Scientist: The surface this nanobody covers is mostly β-strand, with an acidic loop alongside, on a lipocalin family protein from Bacteroides.

The target sequence is MRTIISIILFCLCCSINAQTNTTSSNLLVGTWTFTDNESEKADDCFTKYRFVFQQDNKCSYWHDIGRISTGKSNYHRLIFEGLYDYQNIKKEIIIYINGDKDDILKIIIIKLSNDILIISDEAGNQMNLHKEQ

The starting binder is EVQLVESGGGVVQPGGSLRLSCAASGFDIYPYYMSWVRQAPGKGPEWVSSISGNGKTTLYADSVKGRFTISRDNSKNTLYLQMNSLRPEDTALYYCARDHRVLGRRFFDVSSQGTLVTVSS

The predicted pose of the binder on its target:
């Protein structure tokens, strides 16, 4: 059955698939953030940029915004959600914004470890992200 | 409700000037890049200009550089576009948008309805 991996192979396929996913794609799965206190925005603002990559190939990107002077309230703004395709050999992440195959954000992986994710676009704009617990 | 409302459009002759305003309600524009976008009849949207939250960084499309000036007044929660030396090819529906960036890509998550600017003799 498709689902398959279904009843007969469910436990075994889950183990095999989980190990495969754990080995190849699990480093990316999680929440990655960078806080920019010298934002191009207002002088008294910080922005925490937050990528979330899920096991089921869903992803989202958020801006958490607050004021440096007060330390008050992070506004959690969803910027986009989508589906991602992690191309480990190419060191690329392809994000389909809202799952739309014609609306693509292509991300180049410069470095991926247990706690560091460095990404860029094709023009060389870069983000240095750390994994959140 | 989060809302952007623009004004200041109209009909002008070539070489004329217009000033567009965009007032925000339901949110502070202070922490955001804000942008002007235009759409000429029968064409897709064209980014015109952007300004950082503190106003220190301004960006312009090549087609308007030197003629248009973006500004903001955060105390009035308002974005402006001063358009000088207008040309017939500047004829478009102009709207403002809240601008979020991911690397080099812009996402406009709130936009106004638009105000028509017509430049014709």
């Amino acid at each position: 059955m498709r689902t398959i991996i279904s009843i007969i192979l469910f436990c075994l396929c889950c183990s095999i698939n989980a190990q495969t996913n754990t080995t190849s794609s699990n480093l990316l799965v999680g929440t990655w953030t960078f806080t920019d206190n010298e934002s191009e925005k207002a002088d008294d603002c910080f922005t925490k940029y937050r990528f979330v990559f899920q096991q089921d190939n869903k992803c989202s990107y958020w801006h958490d915004i607050g004021r440096i002077s007060t330390g008050k309230s992070n506004y959690h703004r969803l910027i986009f959600e989508g589906l991602y395709d992690y191309q480990n050999i190419k060191k690329e992440i392809i994000i389909y914004i809202n799952g739309d195959k014609d609306d693509i954000l292509k991300i180049i992986i410069i470095k991926l470890s247990n706690d560091i994710l460095i990404i860029s676009d094709e023009a060389g704009n870069q983000m240095n992200l750390h994994k959140e617990q | 409700e989060v809302q952007l409302v623009e004004s200041g459009g109209g009909v002008v002759q070539p070489g004329g000037s217009l000033r567009l305003s965009c007032a925000a309600s339901g949110f502070d524009i202070y922490p955001y890049y804000m942008s002007w976008v235009r759409q000429a009849p029968g064409k897709g949207p064209e980014w015109v200009s952007s300004i950082s939250g503190n106003g220190k960084t301004t960006l312009y499309a090549d087609s308007v550089k030197g003629r248009f000036t973006i500004s903001r007044d955060n105390s009035k929660n308002t974005l402006y576009l001063q358009m000088n030396s207008l040309r017939p090819e500047d004829t478009a529906l102009y709207y403002c948008a809240r601008d979020h960036r991911v690397l080099g890509r812009r996402f406009f998550d709130v936009s106004s309805q638009g105000t028509l600017v017509t430049v014709s003799s």

Numbering runs sequentially along each chain, without an antibody scheme. How is each round judged?

Colleague: Against the working design, the best one so far. The structures and effects all come from computational prediction, and none is measured in an experiment.

Scientist: What does F108L do, in the binder's CDR3 loop?

Colleague: Its predicted effect is negative, so F108 stays. The phenylalanine has no consistent contact with the target, yet with leucine the binder cannot be placed reliably. The contacts don't explain why.

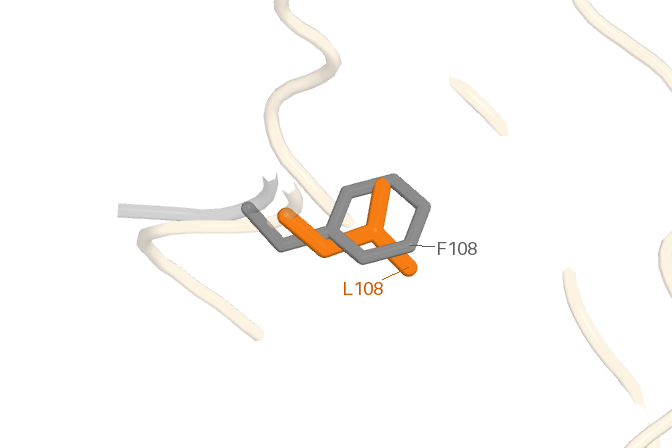
F108L, with no target residue near enough to draw; close-ups show the old side chain in gray, the new in orange and target residues in blue. These views use one predicted model apiece and draw its polar contacts as dashes; the description keeps to bonds found in a majority of the models.

Scientist: And G53S, in CDR2?

Colleague: That has a positive predicted effect and enters the working design. Glycine makes a backbone-to-backbone hydrogen bond with target E40. Serine bonds to the backbones of both E40 and A42, and binder T57 now rests against E40. A small hydroxyl side chain probably suits the exposed backbone of this acidic loop.

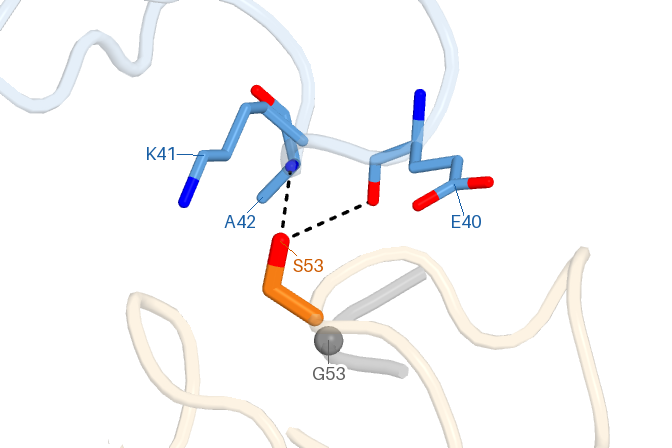
G53S beside target E40, K41 and A42.

Scientist: What about F107R, in CDR3?

Colleague: The predicted effect is strongly negative, and F107 is retained. Its ring lies against target I79, F80 and I97, whereas the arginine variant has no dependable placement. A charged group is likely a poor match for that hydrophobic patch.

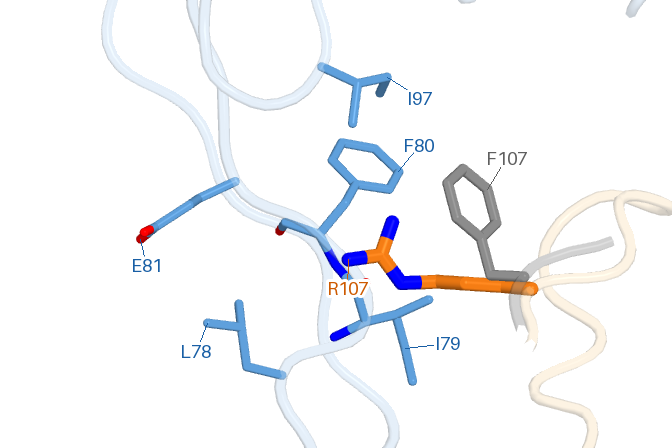
F107R overlaid on the earlier design's pose, with target I79, F80 and I97.

Scientist: Suppose Y32I in CDR1 comes with S53N and T57R in CDR2.

Colleague: Together they have a large negative predicted effect, and none is kept. Beforehand, Y32 touches target I65, S53 bonds to the acidic loop's backbone, and T57 meets target E40. Afterwards the binder's position is uncertain. Longer side chains may crowd the loop, but no single substitution can be blamed.

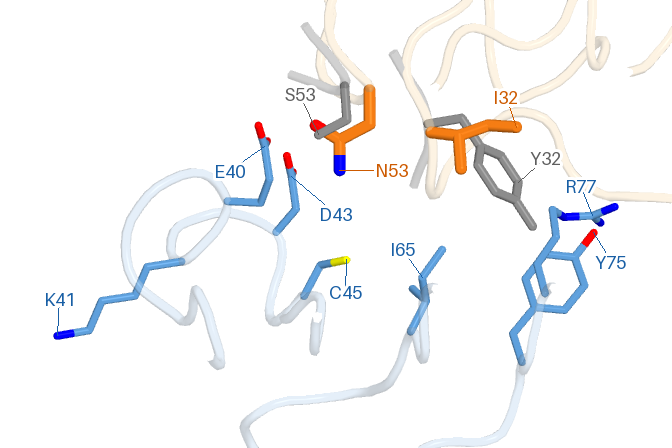
S53N and Y32I with target E40, K41, C45 and I65.

Scientist: How do H100Y, V102Y and F107D fare, all in CDR3?

Colleague: Strongly negative in the prediction, so the working design stands. H100 hydrogen-bonds to target H63 and touches I79, while V102 nestles among target F51, Y61, F80 and L105. No convincing complex emerges for the variant. Aspartate facing F107's hydrophobic partners is a plausible cause, given the arginine result, though this round doesn't isolate it.

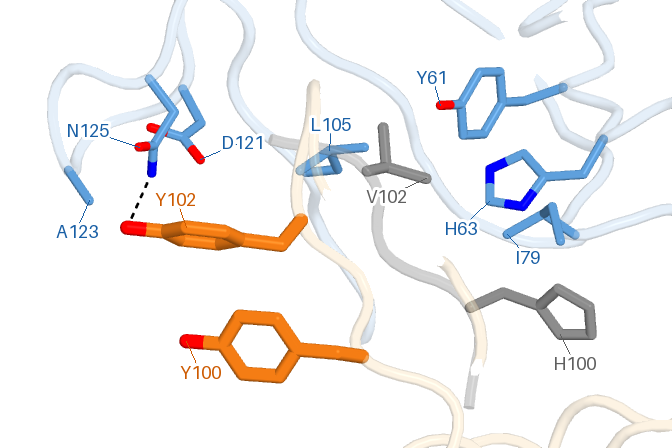
V102Y and H100Y with target Y61, H63, I79 and L105.

Scientist: What happens with Y30W, in CDR1?

Colleague: The predicted effect is positive, and W30 is carried forward. Tyrosine leans on target R67 and hydrogen-bonds to it. Tryptophan gives up that bond but spreads across target A42, C45 and R67. Broader coverage by the larger ring seems worth more here than the hydroxyl's bond.

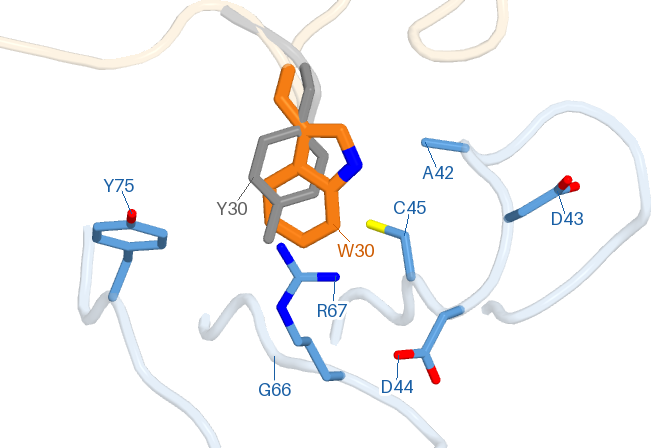
Y30W with target A42, C45 and R67.

Scientist: And H100Y, F108L and D109E together in CDR3?

Colleague: All three join the working design, with a positive predicted effect. Y100 still contacts target H63 and I79, but it also lies against R77 and hydrogen-bonds there instead of to H63. D109 only grazes R77, while the longer glutamate forms a salt bridge with it. Position 108 still has no lasting target contact. Engaging R77 may explain the gain, though the credit can't be divided, and F108L alone was unfavorable earlier.

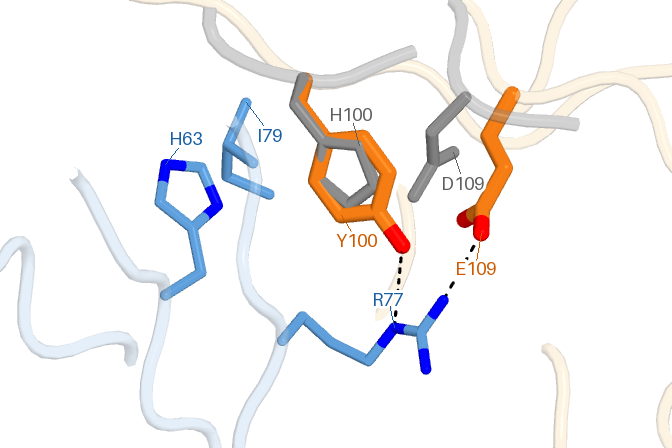
H100Y and D109E with target H63, R77 and I79.

Scientist: What does F107Y do in that loop?

Colleague: It has a strongly negative predicted effect, so phenylalanine remains. Tyrosine keeps the contact with target I97 but loses I79 and F80. The only addition is a hydroxyl, which suggests that this patch has little tolerance for extra polarity or length, even on an aromatic ring.

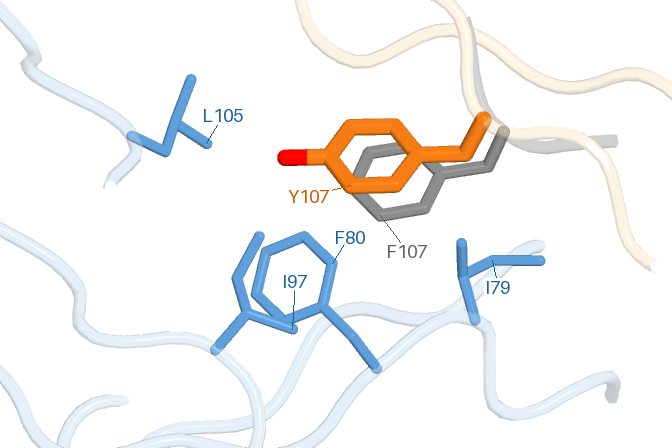
F107Y with target I79, F80, I97 and L105.

Scientist: How about P31I in CDR1 with R98W at the base of CDR3?

Colleague: The pair's predicted effect is negative, and both are dropped. Isoleucine keeps proline's contacts with target I65 and Y75 and adds C45. Tryptophan removes a positive charge near target R77 but hardly reaches that residue. Meanwhile binder S53 loses its hydrogen bonds to target E40 and A42 and rests on K41 instead. That loss may outweigh any local benefit.

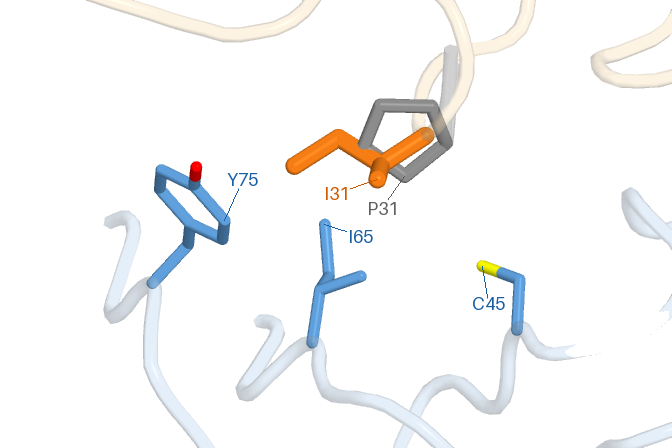
P31I with target C45, I65 and Y75.

Scientist: Take one substitution in each CDR: Y33F, N54Y and R105W.

Colleague: The predicted effect is large and negative, so none is adopted. Y33 hydrogen-bonds to target E40, N54 bonds to the target backbone from S39 to K41, and R105 forms a salt bridge with target D103. The variant finds no reliable fit. Losing those polar groups or adding bulk could be responsible.

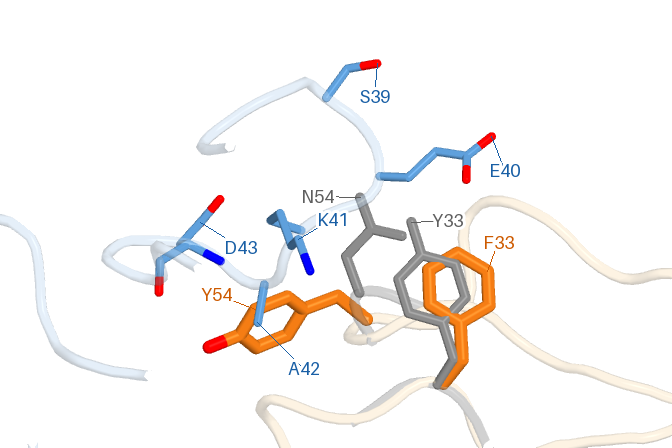
N54Y and Y33F overlaid on the earlier design's pose, with target S39 through D43.

Scientist: What if CDR1 now takes W30Y?

Colleague: That reversal is negative in its predicted effect, and W30 stays. Tyrosine regains the hydrogen bond to target R67 and still touches C45, but loses tryptophan's reach to A42 and D44. Binder V102 picks up target L105, apparently without compensating. The larger ring is thus favored in both backgrounds.

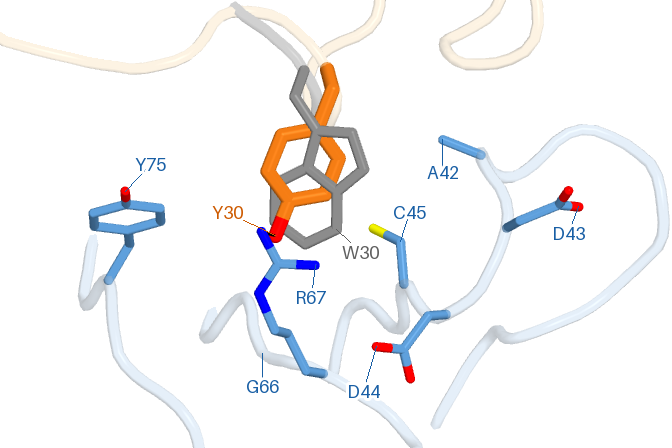
W30Y with target A42, D44, C45 and R67.

Scientist: And Y32Q, N54K and R101M, spread across the CDRs?

Colleague: Their predicted effect is strongly negative, leaving the working design as it is. Y32 covers target I65, N54 lies along the acidic loop, and R101 only brushes target Y61 and H63. With the substitutions, no trustworthy arrangement appears. Lysine might seem suited to an acidic loop, but asparagine's hydrogen bonds there are to backbone, so charge may be a poor guide. The individual effects remain unresolved.

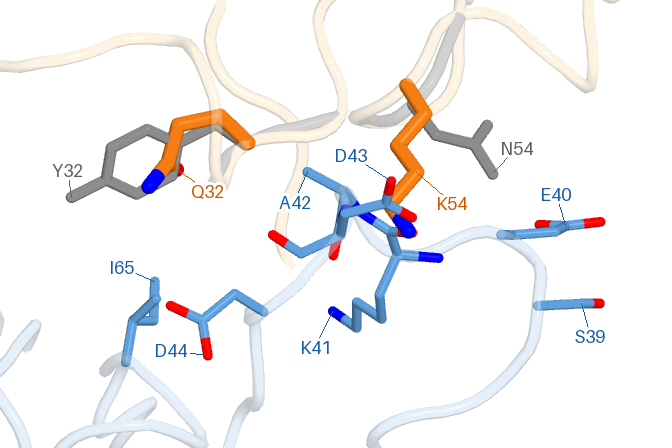
N54K and Y32Q overlaid on the earlier design's pose, with target E40, K41 and I65.

Scientist: What comes of Y100W, L103S and R105A in CDR3?

Colleague: A large negative predicted effect, and all are discarded. Y100 sits against target H63, R77 and I79, L103 spans target I119 to D121 and N125 to M127, and R105 meets target D103 and L105. The variant's placement is unclear. Shortening L103 and R105 probably sacrifices packing and the salt bridge, although tryptophan could contribute too.

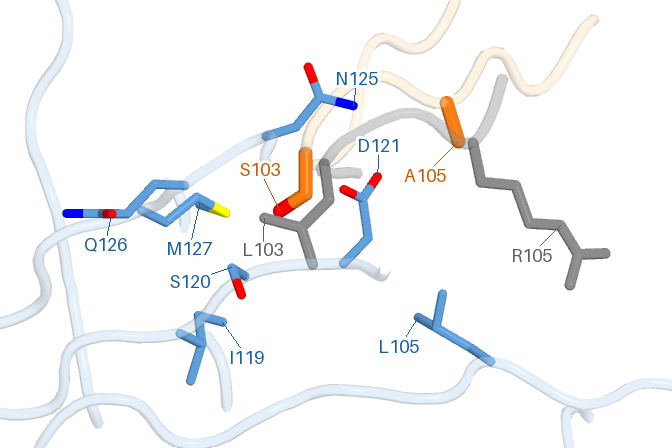
L103S and R105A overlaid on the earlier design's pose, with target L105, D121, N125 and M127.

Scientist: How does Y33N in CDR1 do with V102A in CDR3?

Colleague: The predicted effect is positive, and both are kept. N33 gives up tyrosine's contacts with target E40 and K41. A102 retains target Y61 but loses F51 and F80, and binder N54 loses its bond to target S39. Binder R101, however, gains a hydrogen bond from its backbone to target H63. Perhaps alanine lets CDR3 settle closer, but the contacts, mostly losses, don't readily explain the result.

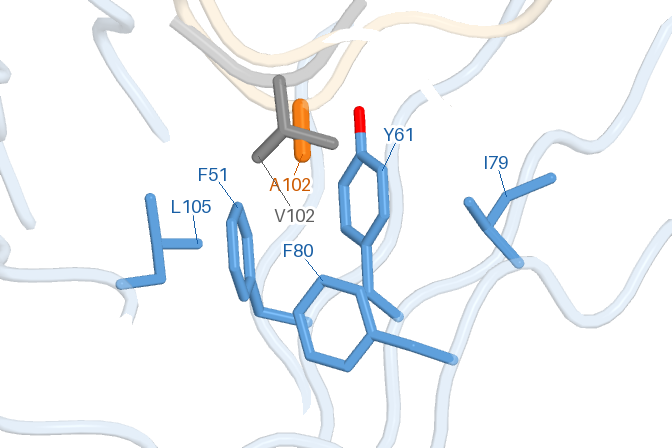
V102A with target F51, Y61 and F80.

Scientist: What about D28L, in CDR1?

Colleague: D28 stays, because the predicted effect is strongly negative. Aspartate hydrogen-bonds to target Y75, which a leucine side chain cannot do, and the variant lacks a well-defined position on the target. That bond may help hold CDR1 in place.

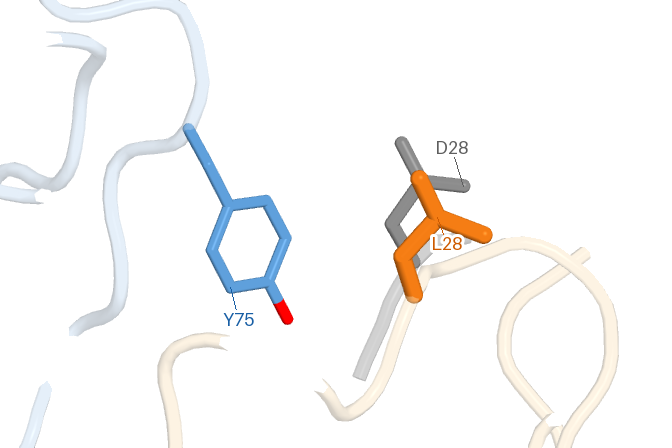
D28L with target Y75.

Scientist: And N54S, in CDR2?

Colleague: The predicted effect is about neutral, so N54 remains. Serine keeps the backbone-to-backbone bond with target E40 and adds a side-chain bond to that backbone, while losing asparagine's packing against E40 and K41. The changes appear to offset each other.

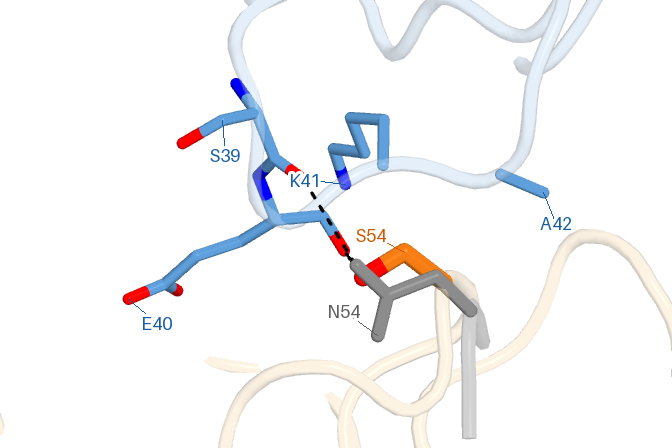
N54S with target S39, E40, K41 and A42.

Scientist: Which design comes out best overall?

Colleague: The one carrying Y30W, Y33N, G53S, H100Y, V102A, F108L and D109E. Their combined predicted effect relative to the start is strongly positive, and the interface is modelled with confidence.

Its sequence is EVQLVESGGGVVQPGGSLRLSCAASGFDIWPYNMSWVRQAPGKGPEWVSSISSNGKTTLYADSVKGRFTISRDNSKNTLYLQMNSLRPEDTALYYCARDYRALGRRFLEVSSQGTLVTVSS

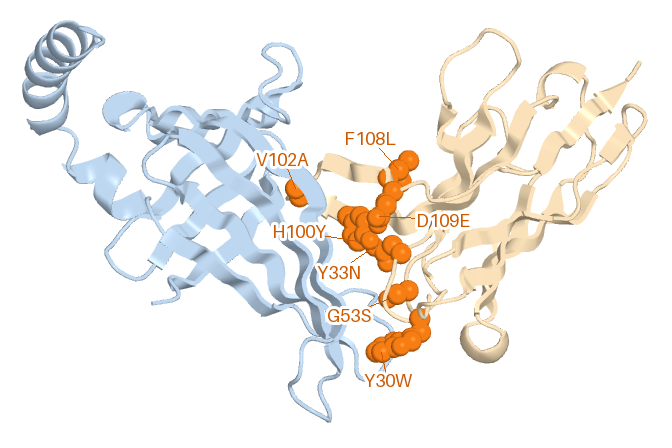
The final complex, with the target in pale blue, the binder in pale orange and side chains that differ from the start as orange spheres.

Scientist: So what does this target want from a binder?

Colleague: In CDR3, the predictions favor phenylalanine at 107 against target I79, F80 and I97. They also favor Y100 and E109 around target R77, and alanine at 102 together with asparagine at 33 in CDR1, though those gains come from combined substitutions. L103 supplies broad hydrophobic packing and R105 a salt bridge to target D103, but neither is varied alone.

In CDR1, they favor aspartate at 28 to bond with target Y75, and tryptophan at 30 across target A42, D44, C45 and R67, with binder P31 and Y32 covering target I65. In CDR2, small polar residues suit the acidic loop's backbone: serine at 53, and asparagine or serine at 54.

They argue against a charge or even an added hydroxyl at 107, leucine at 28, and a return to tyrosine at 30. More tentatively, since the evidence comes from combinations, they discourage enlarging 53 or 54 and trimming 103 and 105.